Side-chain choices in a minibinder for a polyketide cyclase family protein

How does a small helical protein grip a surface where oily side chains lie among arginines? It has to cover nonpolar atoms while leaving charged groups with water or a partner. That is the problem posed by this site on a polyketide cyclase/dehydrase/lipid transport protein from Streptomycetaceae. All structures and outcomes here are computed, so each verdict describes a modelled interface untested by experiment.

Target sequence: MESGFGPVRRLRVLAEAGGYPMVAERVLAAPFDRVWPVAADLEGELPLLIGGLRSFRMEAGPGGGDRSGAVAVSALGYRERFEVVLRPGWCLMQSRAVVGGMAAEALADGRVRFALFGGVRLPVVGPITRRLPGRARRRAELLMDRLERRVCGPAGASPLG

Starting binder, 94 residues: SLAEDYEALSVDELKERIDELDPDDPDFDAKLALILSGISAPDKTPEEKRELLRYIKRRLDRLEASLAGDPERRRKFLNIVGGVVWYYAFMFAD

Each trial mutates the running best, initially this starting binder, and is compared with it.

Trial 1. What does I35L do in helix 3, where the isoleucine has no lasting contact with the target? Prediction: The mutation is expected to be neutral and is not kept. Leucine also stays off the target, and probably fills the same role in the fold.

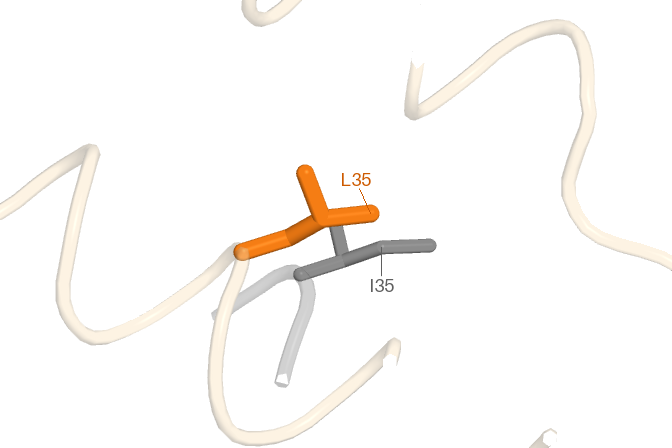
I35L, with no target residue near enough to draw; close-ups show the old side chain gray, the new one orange and target residues blue. In every panel, a dashed line is a polar contact in that particular model; only those that persist from model to model count as bonds in the text.

Trial 2. Binder Y87, in helix 5, rests against target V120, so what follows from Y87V? Prediction: The variant is a far better predicted binder and becomes the running best. Valine meets target V120, L122 and V125, while binder A3 and A33 gain contacts with target L132 and V125, respectively. Some contacts elsewhere disappear, but a compact nonpolar group probably seats the helix in this aliphatic patch better than a bulky phenol.

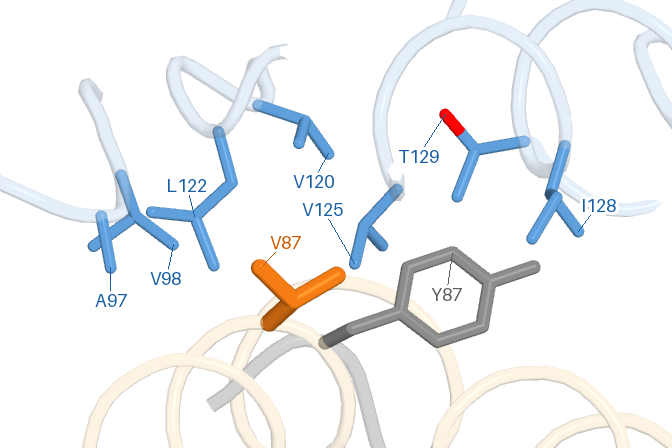
Y87V with target residues including V120, L122 and V125.

Trial 3. Binder E4 in helix 1 grazes target R131 and L132, and binder N79 in helix 5 hydrogen-bonds to target R96. How does E4D/N79I fare? Prediction: The pair is neutral in the model and is set aside. The shorter aspartate loses touch with the target, and isoleucine keeps only the backbone bond to R96, suggesting that the side-chain bond is dispensable.

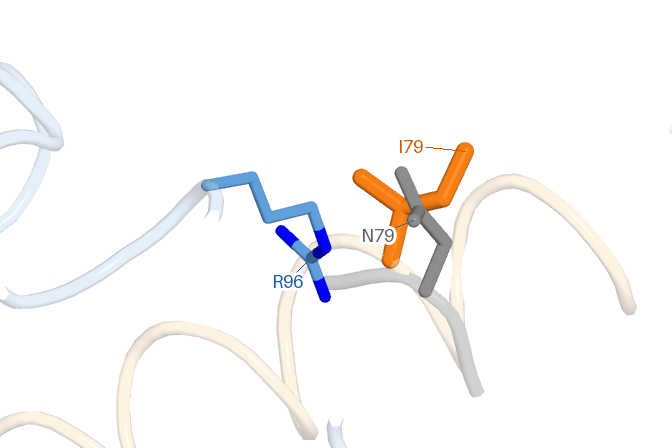
N79I beside target R96.

Trial 4. Binder W86 in helix 5 lies against target L53, A72, V73, S74, E80 and F82, and hydrogen-bonds to the backbone of target Y78. What about W86Y? Prediction: Expected binding is about the same, and tryptophan stays. Tyrosine gives up V73, S74 and the hydrogen bond but reaches target V98, which may compensate.

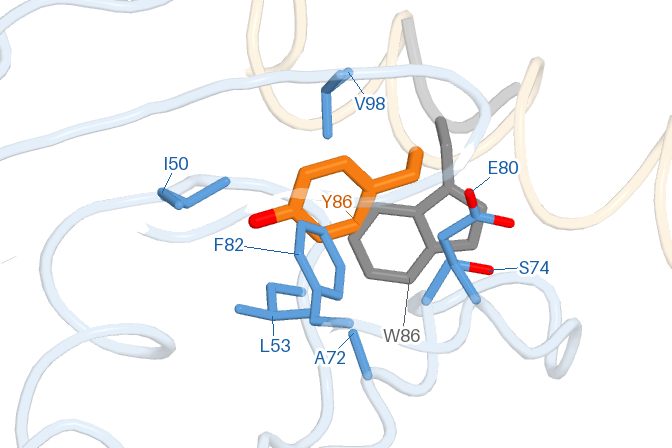
W86Y among target residues including L53, A72, F82 and V98.

Trial 5. Does A41N matter, in a loop where alanine only brushes target R135? Prediction: It is predicted to be neutral, so the running best stands. Asparagine makes equally faint contact, its amide apparently finding no partner on the target.

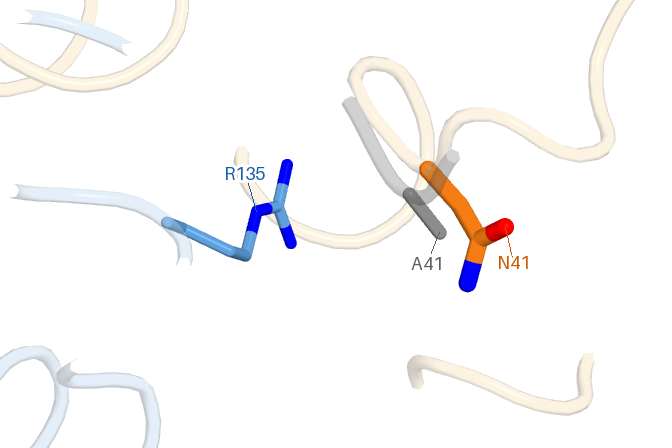
A41N near target R135.

Trial 6. Binder D29 in helix 3 touches target V124. What comes of lengthening it with D29E? Prediction: The mutation is predicted to strengthen binding and is carried forward. Glutamate touches both target V124 and V125, and binder S40 gains a hydrogen bond to target R135. The extra methylene plausibly offers the valines more nonpolar surface without altering the charge.

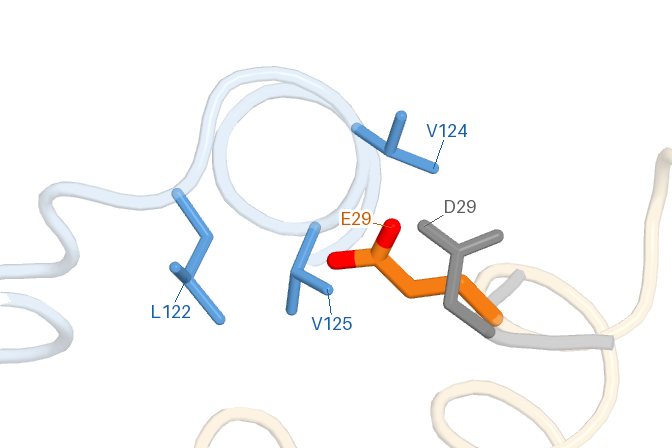
D29E with target L122, V124 and V125.

Trial 7. What happens with L60P in helix 4, where leucine only skims target Y78? Prediction: This is a far poorer predicted binder, and it is dropped. Proline makes no stable target contact, and the distant salt bridge from binder E7 to target R135 is lost. Lacking a backbone NH, proline probably distorts the helix and shifts other parts of the binder.

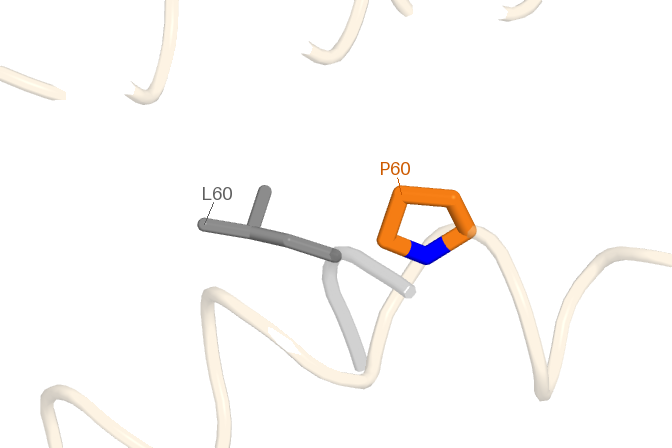
L60P, with the old binder overlaid on the new pose and no target residue near enough to draw.

Trial 8. Binder L36 in helix 3 has no regular partner on the target. What does L36F bring? Prediction: Modelled binding hardly changes, and leucine stays. The ring reaches target L76, and binder P42 meets target R135, so added contact need not mean a better design.

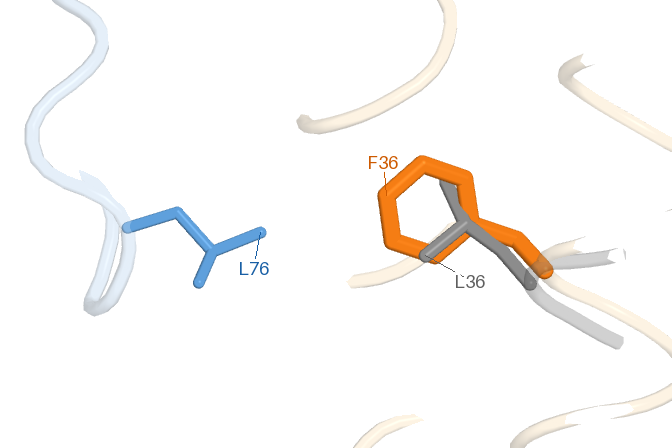
L36F beside target L76.

Trial 9. Binder L34 in helix 3 leans on target I128, while binder V84 in helix 5 lightly touches target L122 and V125. Where does L34V/V84A lead? Prediction: The pair is predicted to be deleterious and is discarded. Valine still meets I128, alanine brushes only L122, and binder K57 loses its hydrogen bond to the backbone of target L76. Trimming both side chains may loosen the packing, though neither mutation can be blamed alone.

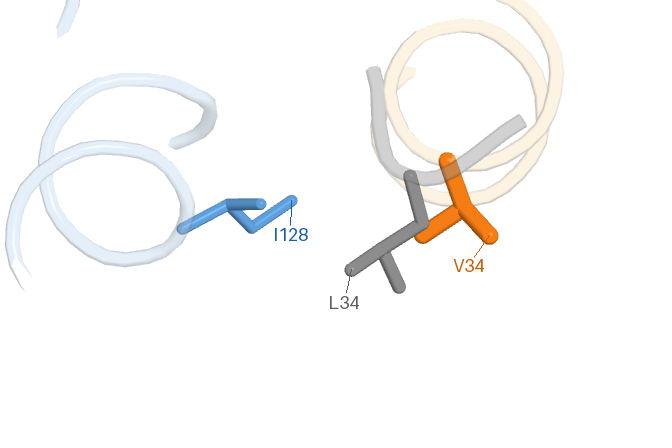
L34V beside target I128.

Trial 10. Return to binder W86, with its broad footprint including target L53, A72 and F82. How does W86M compare? Prediction: It is an equivalent predicted binder, or nearly so, and is not adopted. Methionine keeps most of the footprint, losing target V73 and the bond to target Y78 while adding target V98. A flexible nonpolar chain seems able to stand in for the ring.

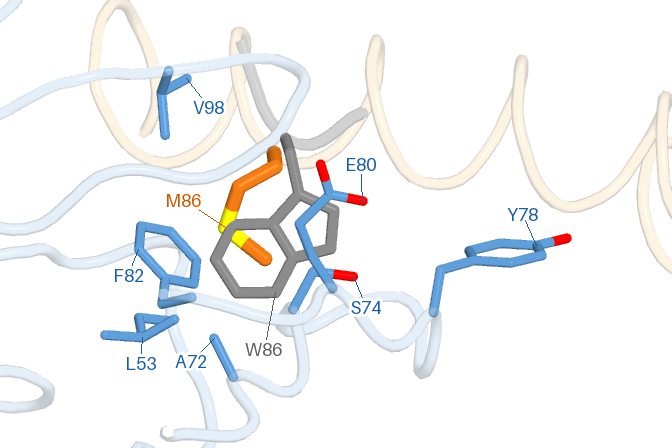
W86M among target residues including L53, S74, F82 and V98.

Trial 11. The binder's N-terminal S1 grazes target R131, as its L60 grazes target Y78. What is the effect of S1E/L60F? Prediction: Together they are expected to be neutral, and neither is kept. Glutamate has no steady contact, while phenylalanine settles against Y78. Unlike proline, phenylalanine presumably preserves helix 4.

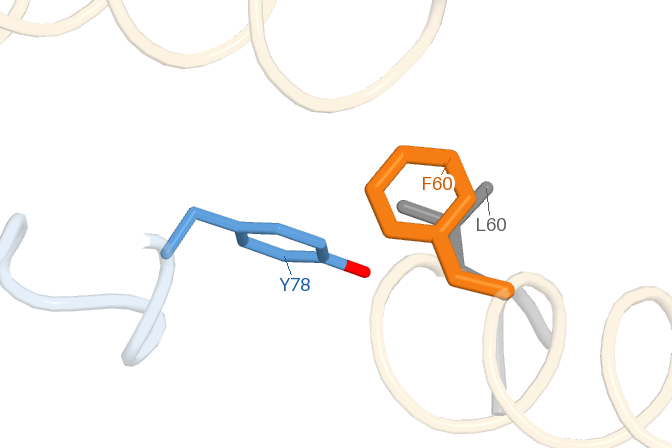
L60F beside target Y78.

Trial 12. Binder S37 in helix 3 makes a backbone hydrogen bond to target R135, and the binder's loop residue D43 has no persistent target contact. What does S37I/D43G do? Prediction: The variant is expected to be a stronger binder and becomes the running best. Isoleucine keeps the backbone bond and adds contact with target L132, while glycine stays off the target and neighbouring binder P42 meets R135. Covering the leucine is a plausible cause, but so is a more pliable loop, and the two are not tested apart.

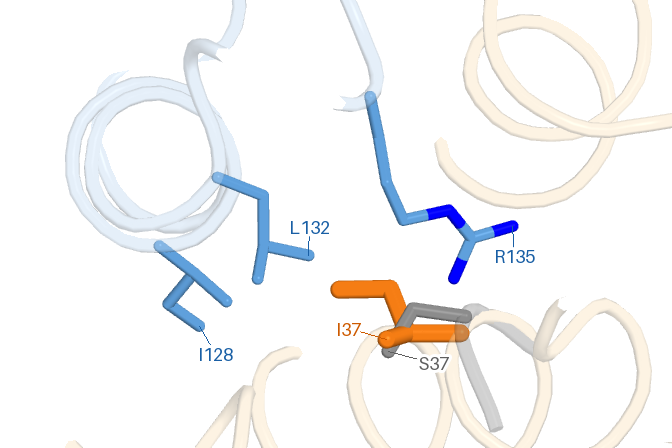
S37I with target I128, L132 and R135.

Trial 13. At the binder's C terminus, D94 forms a backbone hydrogen bond to target R146. What if D94T removes the side-chain charge? Prediction: Computed binding is essentially unchanged, and aspartate remains. Threonine makes the same bond, which evidently needs no acidic side chain.

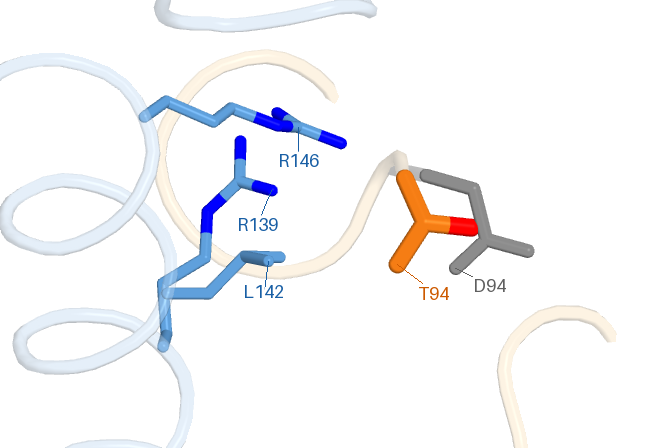
D94T with target R139, L142 and R146.

Trial 14. What about reversing a charge with E4R, where glutamate just reaches target R131 and L132? Prediction: The reversal is predicted to be neutral and is left out. Arginine lies against L132, but charge seems to count for little at this position.

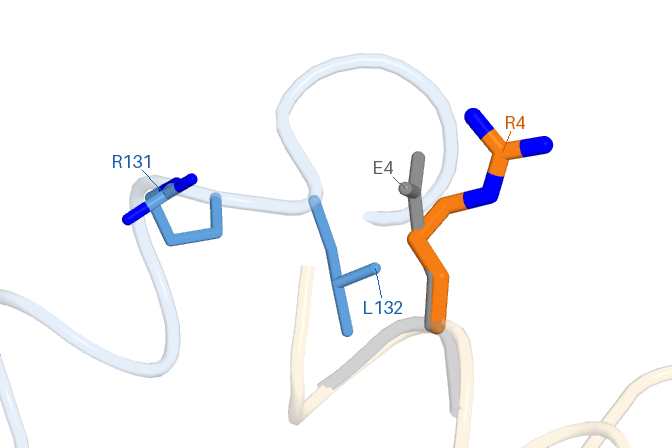
E4R near target R131 and L132.

Trial 15. Binder V81 in helix 5 sits against target Y78. How does V81E play out? Prediction: It is predicted to weaken binding, so valine stays. Glutamate still touches Y78 and adds a hydrogen bond to it, but binder K57 and V85 lose their hold on target L76. Partly burying a carboxylate may cost more than the new bond repays.

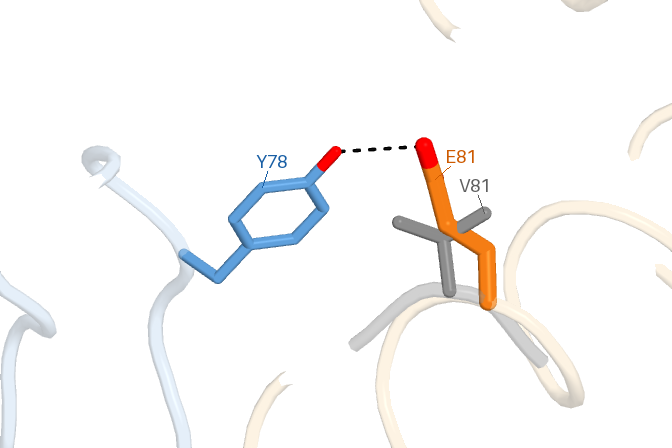
V81E beside target Y78.

Trial 16. Binder M91 in helix 5 contacts target M22 and V120. What changes with M91F? Prediction: Expected binding stays about level, and methionine is retained. The ring keeps both partners and adds target V98, G118 and G119. The contacts do not explain why this wider reach brings no gain.

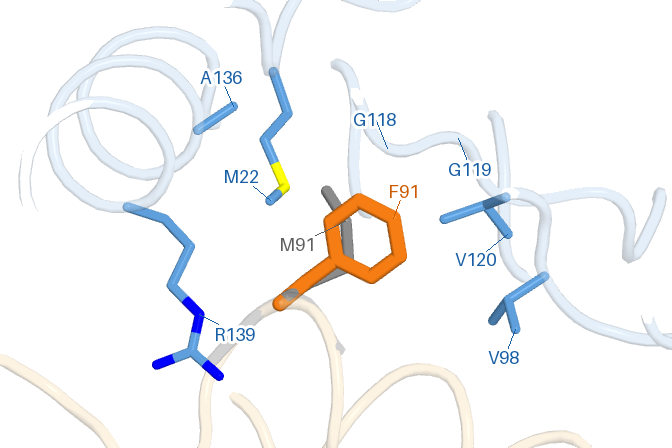
M91F among target residues including M22, V98, G118, G119 and V120.

The best design overall comes from trial 12. It carries D29E/S37I/D43G/Y87V and is a far better predicted binder than the start, with a confidently modelled interface.

Final sequence: SLAEDYEALSVDELKERIDELDPDDPDFEAKLALILIGISAPGKTPEEKRELLRYIKRRLDRLEASLAGDPERRRKFLNIVGGVVWVYAFMFAD

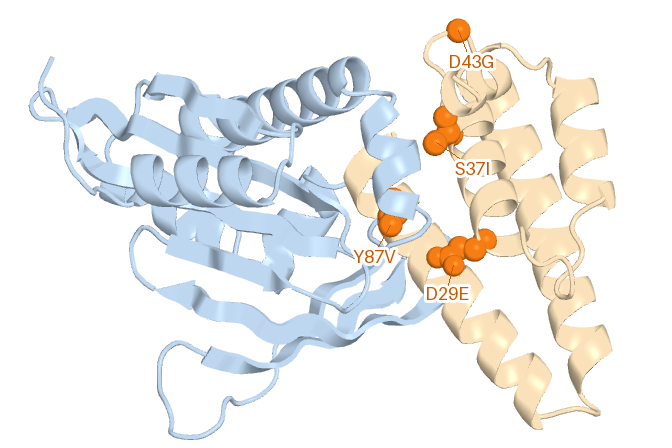
The final complex, target pale blue and binder pale orange, with side chains that differ from the start as orange spheres.

So what does this target want? Binder helix 5 carries much of the modelled interface. There the predictions favor a compact nonpolar residue at 87, facing target V120, L122 and V125, and valine over glutamate at 81, facing target Y78. Position 86 accepts tryptophan, tyrosine or methionine, and 91 accepts methionine or phenylalanine. Binder V85, F90 and F92 add nonpolar contact, though none is varied. In helix 3, the predictions favor glutamate over aspartate at 29, and isoleucine at 37 together with glycine at loop position 43.

Target R96, R135, R139 and R146 are held largely through backbone hydrogen bonds, with a salt bridge from binder E7 to R135, so keeping the binder's backbone in place probably matters. The predictions argue against proline at 60, tyrosine at 87, an acid at 81, and shrinking 34 and 84 together. They favor side chains whose size and polarity fit their surroundings, and extra contacts alone do not ensure a gain.